Fitting a nanobody to an acid-rich protein surface

How does a binder hold a surface where aspartates lie among aromatic rings, polar side chains and exposed backbone? Charged and polar groups give up water reluctantly, so whatever covers them must offer suitable partners in return. That is the problem posed by this site, a patch of strands and loops on a putative sensory transduction regulator from Alphaproteobacteria.

Target sequence: MKALSFALVAAFLPLPALAQTIGNSTAEAPLIKASAPEDVASEMQRLGYRAQLTTDNVGDPQIKSAAGGSNFLVWFYDCQDGNECGSIQFSVGFDTPSGLDLAVANEWNQQNRYGKAHLDDERDPYVQMDIAINGGMSPELFADNLKLWEDIVARFKQHIDW

Starting nanobody: EVQLLESGGGLVQPGGSLRLSCAASGRTFSTYAMAWFRQAPGKERELVSEILRNGNINYADSVKGRFTISRDNSKNTLYLQMNSLKPEDTAVYYCNAKTKRDGRIYSYWGQGTLVTVSS

This is the structural model for those sequences.
């Protein structure tokens, strides 16, 4: 519930000096969960990212988005019958005219703590960031991960000369 | 990995019916998106129908209303009921299973079963 995270800032709310006065069950801060793909998409949108919820080719949720000037996908994993997913992965690939050397991906992986790189069968580069989000993630931490991902995409594009 | 074995093909007259079966190995059948593809002589393999993991079913326009896909997870079997068959339906029919790993879709194929629709 975003309203209570706006809080109880004493300076501009006429809430009691005991802003912690218990109404019944102050809700815990809403968590971003992979089991609720609509909430993941909505939070991405609230943070200023395009987020189109769709379904991938096996029937799991998928979000199409963009960051760092490139389109990327949010894949959902650890799903039960296309639902109740436990984790997500940010993923972007680049269609290069003739593919890259494997060393380019290995060098990225040696130089970077986040964002794993690989080449597909056509030697086109991909970078991916998995988020173990089972149990939920605070909106603030989710935003930090998106900001990190945006930086990863921008740096990866420079690394592969895109 | 999954192994797929199709059966039920044969020769049938136009307007007739056939039911194809695809037996899948292993206890993970329910975790695959399943599909039927077909390949007519001299043509590329094409999707006929699919059941995704979320239960969504898709049909090629050329078979809608005539073909019905179904699956029985207790028997690890995929079915294709083909009614009102036309000579254009003549093809080798392939069972397909798809899974997702590491941002990629992996496909597994059966050997196919031949359906011939002719007088």
């Amino acid at each position: 519930m975003k309203a209570l995270s706006f809080a109880l800032v004493a300076a501009f709310l006429p809430l009691p000096a005991l802003a912690q006065t218990i109404g019944n069950s102050t809700a815990e801060a809403p968590l971003i969960k992979a089991s609720a793909p609509e909430d993941v998409a909505s939070e991405m949108q609230r943070l200023g990212y395009r987020a189109q919820l769709t379904t991938d080719n096996v029937g799991d949720p998928q979000i199409k988005s963009a960051a760092g000037g490139s389109n990327f996908l949010v894949w959902f994993y650890d799903c039960q019958d296309g639902n109740e997913c436990g984790s997500i992965q940010f993923s972007v690939g680049f269609d290069t005219p003739s593919g890259l050397d494997l060393a380019v991906a290995n060098e990225w992986n040696q130089q970077n703590r986040y964002g794993k790189a690989h080449l597909d069968d056509e030697r086109d580069p991909y970078v991916q960031m998995d988020i173990a989000i089972n149990g939920g993630m605070s909106p603030e931490l989710f935003a930090d991960n998106l900001k990190l991902w945006e930086d990863i995409v921008a740096r990866f594009k420079q690394h592969i000369d895109w | 990995e999954v192994q797929l074995l199709e059966s039920g093909g044969g020769l049938v007259q136009p307007g007739g019916s056939l039911r194809l079966s695809c037996a899948a190995s292993g206890r993970t059948f329910s975790t695959y998106a399943m599909a039927w593809f077909r390949q007519a002589p001299g043509k590329e393999r094409e999707l006929v129908s699919e059941i995704l993991r979320n239960g969504n079913i898709n049909y090629a326009d050329s078979v809608k209303g005539r073909f019905t896909i179904s699956r029985d997870n207790s028997k690890n079997t995929l079915y294709l009921q083909m009614n009102s068959l036309k000579p254009e339906d003549t093809a080798v029919y392939y069972c397909n299973a798809k899974t997702k790993r590491d941002g990629r879709i992996y496909s597994y194929w059966g050997q196919g079963t031949l359906v011939t629709v002719s007088s």

Residues are numbered sequentially along each chain, not by an antibody scheme, and CDR1 to CDR3 are the nanobody's binding loops. All structures and binding changes here come from computer prediction, not from laboratory measurement. Each mutant is made from, and compared with, the baseline, meaning the best design so far.

1. The binder's Asp102, in CDR3, makes a backbone hydrogen bond to target Gln128. What does Asp102Asn do? Result: The swap is predicted to boost binding and enters the baseline. Asn102 keeps that bond, adds a backbone bond to target Tyr77, and hydrogen-bonds through its side chain to target Gln89, Lys116 and Gln128. An amide can both donate and accept hydrogen bonds, which probably suits this polar cluster, and shedding a negative charge may help against an acidic target.

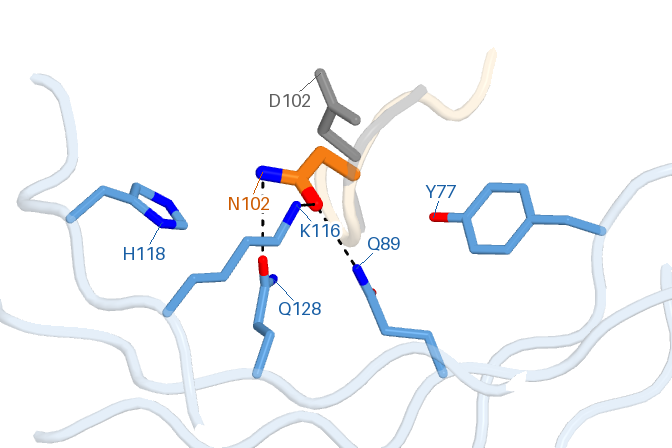
Asp102Asn, with the old side chain in gray, the new one in orange, and target Tyr77, Gln89, Lys116, His118 and Gln128 in blue. In every panel, a dashed line is a polar contact in that particular model; the description keeps to bonds found in a majority of the models.

2. Binder Thr31, in CDR1, has no lasting contact with the target. How does Thr31Leu fare? Result: Predicted binding is about the same, and the baseline stands. Leucine finds no steady partner either.

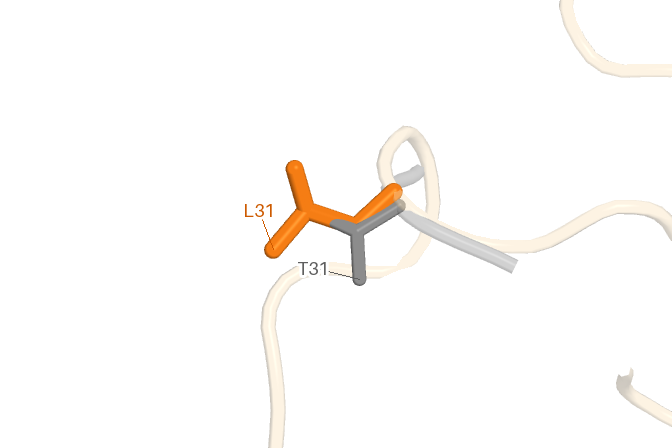
Thr31Leu, with no target residue near enough to draw.

3. Binder Ala33, also in CDR1, rests against target Val58. What follows from Ala33Phe? Result: The mutant is predicted to bind far more weakly and is dropped. The complex can no longer be modelled with confidence, so the ring's contacts are unknown. A space that suits a methyl group may be too small for phenylalanine.

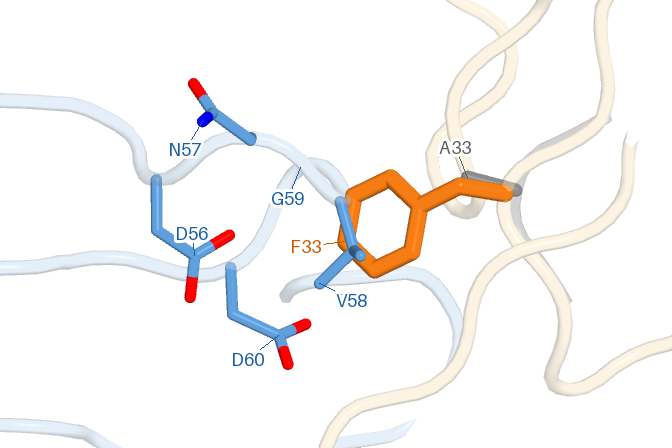
Ala33Phe laid onto the baseline's pose, beside target Asp56 through Asp60.

4. Binder Ser30, in CDR1, makes no consistent target contact. Does Ser30Thr change anything? Result: It performs on a par with the baseline in silico and is not kept. Threonine adds a methyl group but likewise does not engage the target.

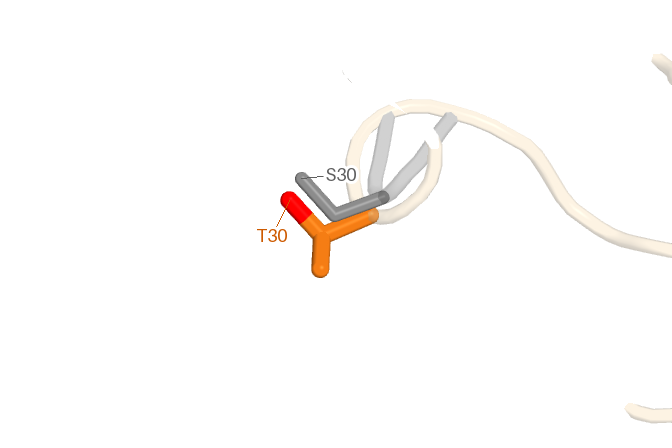
Ser30Thr, with no target residue within drawing range.

5. In CDR2, binder Asn54 lies against target Gly59. What is the effect of Asn54Ser? Result: The swap is predicted to diminish binding, so Asn54 stays. Serine only grazes target Val58, Gly59, Asp81 and Gly82, and binder Lys98 loses a hydrogen bond to the backbone of target Asn57. The shorter side chain may seat the binder less snugly on this loop.

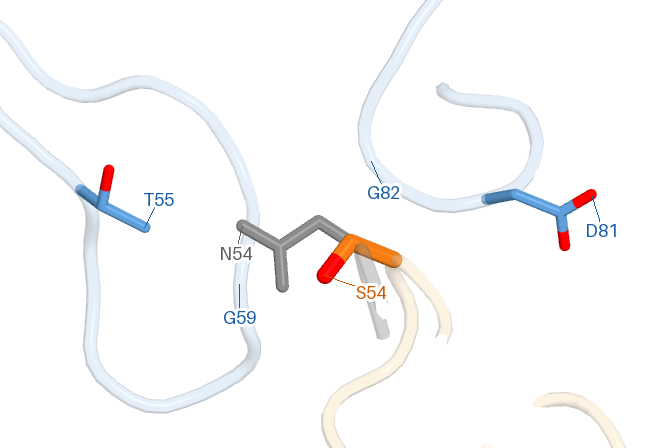
Asn54Ser near target Thr55, Gly59, Asp81 and Gly82.

6. Binder Arg53, in CDR2, shares a backbone-to-backbone hydrogen bond with target Val58, leans on Val58 and Asp60, and forms a salt bridge with Asp60. What happens with Arg53Ser? Result: The mutant underperforms in silico by a wide margin and is set aside. Serine keeps the backbone pairing and bonds its hydroxyl to the Val58 backbone, but the salt bridge and packing vanish. Binder Leu52 also loses its contact with target Val58, and binder Lys98 its bond to target Asn57. Apparently a hydroxyl cannot replace arginine's charge and reach.

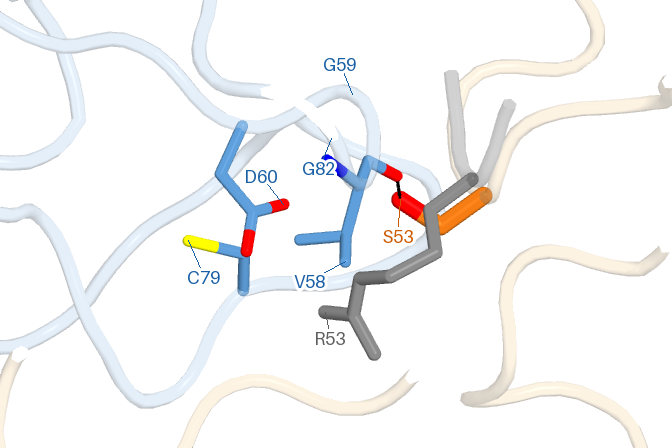
Arg53Ser with target Val58, Gly59, Asp60, Cys79 and Gly82.

7. Back at binder Asn54, which touches target Gly59, what does Asn54Arg do? Result: Much weaker binding is predicted, and the baseline is unchanged. No reliable arrangement of the complex emerges. Although target aspartates lie nearby, arginine may be too bulky here to profit from its charge.

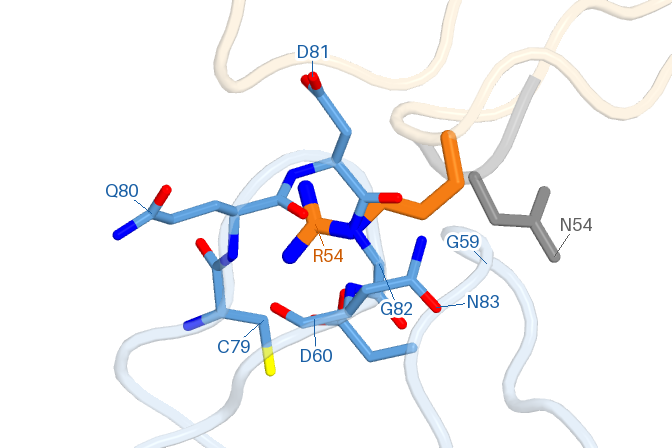
Asn54Arg laid onto the baseline's pose, near target Gly59, Asp60 and Cys79 through Asn83.

8. In CDR3, binder Lys100 forms salt bridges with target Asp56 and Asp60, lies along Trp75 and Tyr77, and hydrogen-bonds to the Phe76 backbone. Binder Arg104 now touches target Asp120 and pairs with Asp121, while binder Asn54 meets target Gly59. How does Asn54Asp + Lys100Leu + Arg104Ser fare? Result: The combination is predicted to diminish binding sharply and is discarded. Its placement is too uncertain to read contacts from. Removing positive charges while adding a negative one probably suits this acidic site poorly, though no single swap can be blamed.

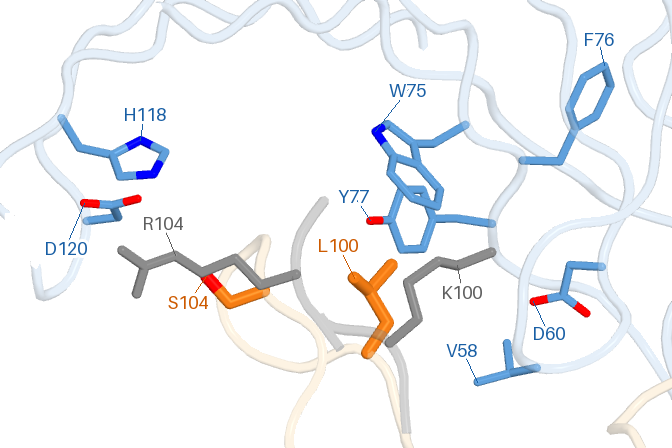
Lys100Leu and Arg104Ser laid onto the baseline's pose, with target residues including Asp60, Trp75, Tyr77 and Asp120.

9. With binder Asn54 still against target Gly59, what comes of Asn54Thr? Result: This mutant is predicted to bind more weakly and is not carried forward. Threonine nestles against target Gly59, Asp81 and Gly82, and binder Lys100 gains packing with target Asp60. As with serine, however, binder Lys98 loses its bond to target Asn57. Asparagine's shape may position the binder in a way that extra contact cannot make up for.

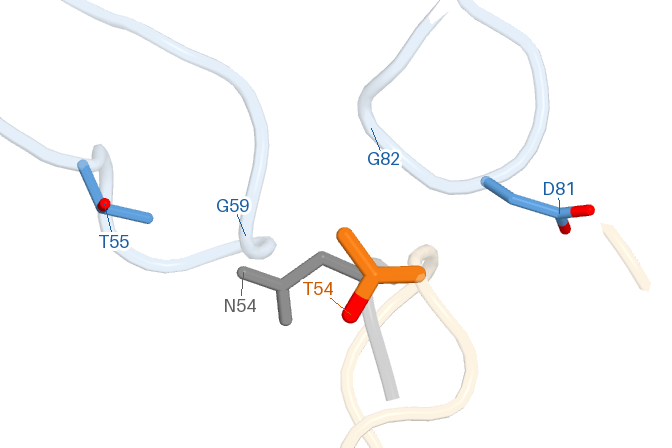
Asn54Thr beside target Thr55, Gly59, Asp81 and Gly82.

10. Binder Arg101, in CDR3, just brushes target Tyr77. What does Arg101Lys do? Result: Modelled binding is essentially unchanged, and Arg101 remains. Lysine keeps both the charge and the glancing contact, which probably explains the tie.

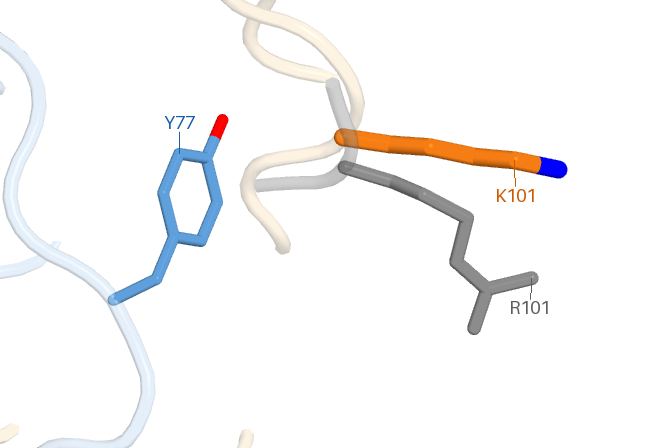
Arg101Lys next to target Tyr77.

11. Binder Asn102 bonds through its backbone to target Tyr77 and Gln128, and through its amide to Gln89, Lys116 and Gln128. How does Asn102Tyr compare? Result: It underperforms in silico, so Asn102 stays. Tyrosine loses those hydrogen bonds and only skims target Tyr77, His118 and Gln128. Taken with the starting aspartate, this suggests a preference for a compact, neutral amide.

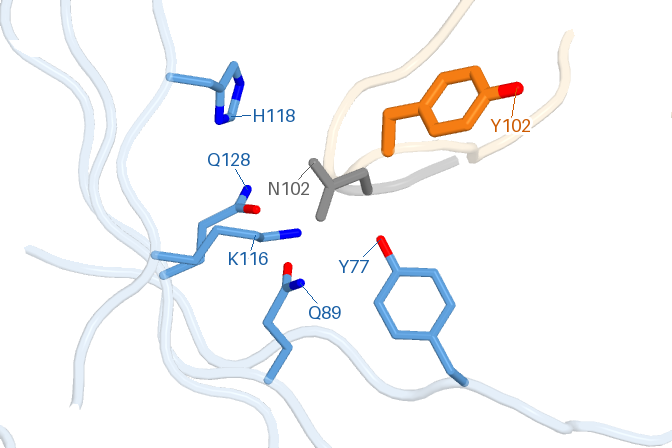
Asn102Tyr among target Tyr77, Gln89, Lys116, His118 and Gln128.

12. Binder Arg53 holds target Val58 by backbone pairing and packing, and Asp60 by packing and a salt bridge. What is the effect of Arg53Tyr? Result: The mutant is predicted to bind more weakly, leaving Arg53 in place. Tyrosine retains the backbone bond and covers target Val58, Gly59 and Asp60, but forms no salt bridge. The loss is smaller than with serine, suggesting that both packing and charge contribute.

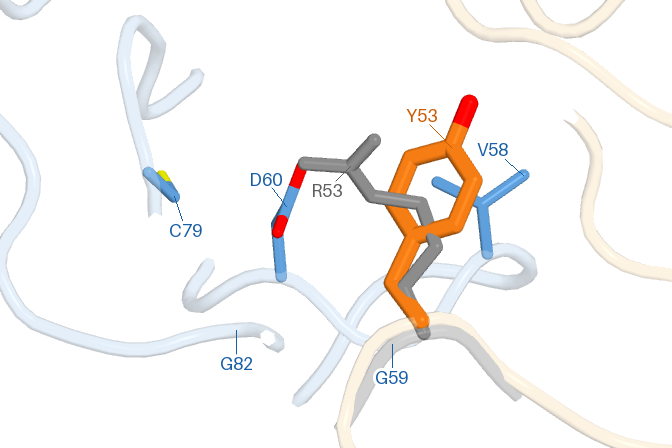
Arg53Tyr with target Val58, Gly59, Asp60, Cys79 and Gly82.

13. Binder Ser30 has no steady partner. In CDR3, Arg104 contacts target Asp120 and pairs with Asp121, while binder Ile105 scarcely reaches target Asn57 and Val58. What happens with Ser30Thr + Arg104Lys + Ile105Tyr? Result: The mutant outperforms the baseline in silico, and all three swaps are kept. Tyr105 hydrogen-bonds to the backbone of target Asn57 and settles against Asn57, Val58 and Trp75. Binder Lys104 keeps the salt bridge to target Asp121, Thr30 stays free, and binder Lys98 gains contact with target Val58. The tyrosine is a plausible source of the gain, but no mutant isolates it.

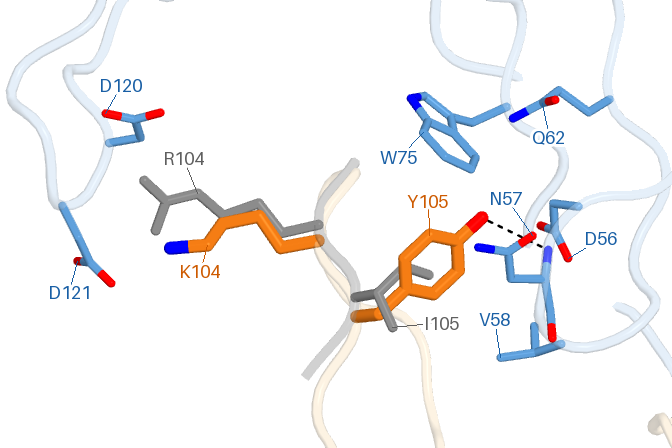
Ile105Tyr and Arg104Lys, with target residues including Asn57, Val58, Trp75, Asp120 and Asp121.

14. Binder Gly103, in CDR3, makes a backbone hydrogen bond to target Tyr77. What does Gly103Val do? Result: It is predicted to diminish binding greatly, and glycine stays. Valine keeps the bond and touches target Trp75, but neighbouring binder Asn102 loses its backbone bond to target Gln128. Glycine may allow a loop shape that a branched side chain strains.

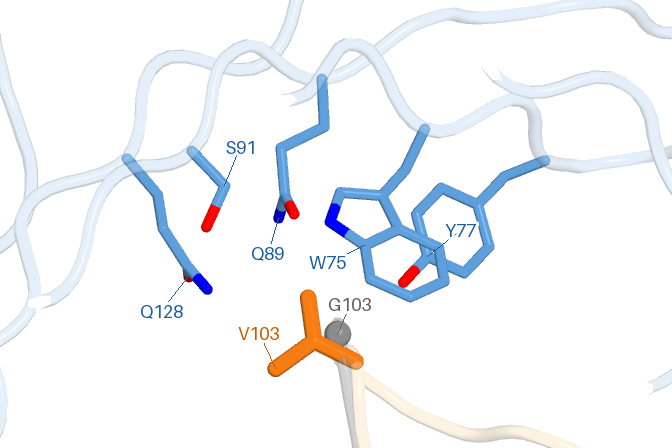
Gly103Val near target Trp75, Tyr77, Gln89, Ser91 and Gln128.

15. Binder Thr31, now next to Thr30, still has no lasting target contact. How does Thr31Leu fare on this baseline? Result: The mutant is predicted to bind more tightly and becomes the baseline. Leu31 makes no steady contact either, so the contacts explain neither the gain nor why the same swap is neutral in mutant 2.

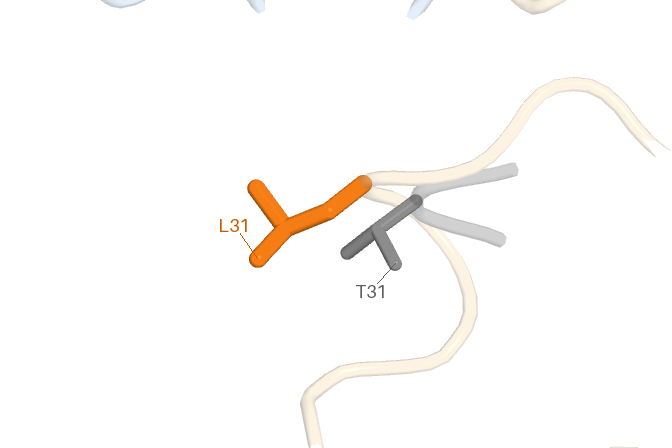
Thr31Leu, with no target residue close enough to appear.

The best design carries Ser30Thr + Thr31Leu + Asp102Asn + Arg104Lys + Ile105Tyr. It is predicted to bind far more tightly than the starting nanobody, and its interface is modelled with confidence.

Final sequence: EVQLLESGGGLVQPGGSLRLSCAASGRTFTLYAMAWFRQAPGKERELVSEILRNGNINYADSVKGRFTISRDNSKNTLYLQMNSLKPEDTAVYYCNAKTKRNGKYYSYWGQGTLVTVSS

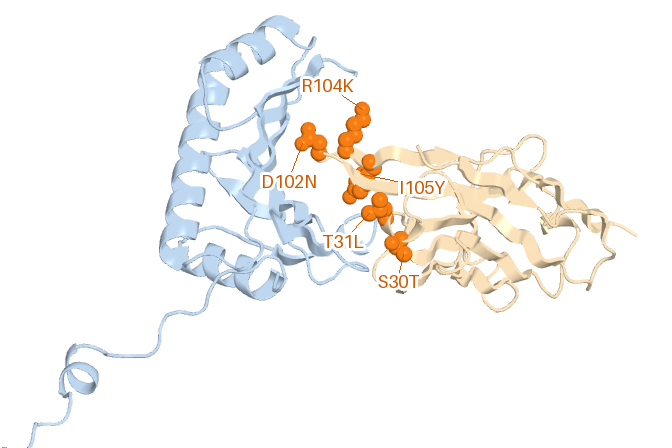
The whole final complex, with the target in pale blue, the binder in pale orange, and side chains that differ from the start as orange spheres.

The predictions favor a binder with long, positive side chains placed at the target's aspartates: Arg53 at Asp60, Lys100 at Asp56 and Asp60, and lysine or arginine at position 104 facing Asp121. Of these, only Arg53 is tested by single swaps. Target Val58 is a hub for packing, surrounded by binder Ala33, Leu52, Arg53, Lys98, Lys100 and Tyr105, with Lys98 and Tyr105 also bonding to the backbone of target Asn57.

They also favor asparagine at binder position 54, against target Gly59, and at position 102, facing target Gln89, Lys116 and Gln128. Binder Ala33 and Gly103 are best left small, and Leu31 helps only in the later background, for no visible reason. The changes to avoid, by these predictions, are added bulk at binder positions 33, 54, 102 and 103, a small hydroxyl side chain at 54, an uncharged residue at 53, and combined swaps that strip positive charge from the binding face.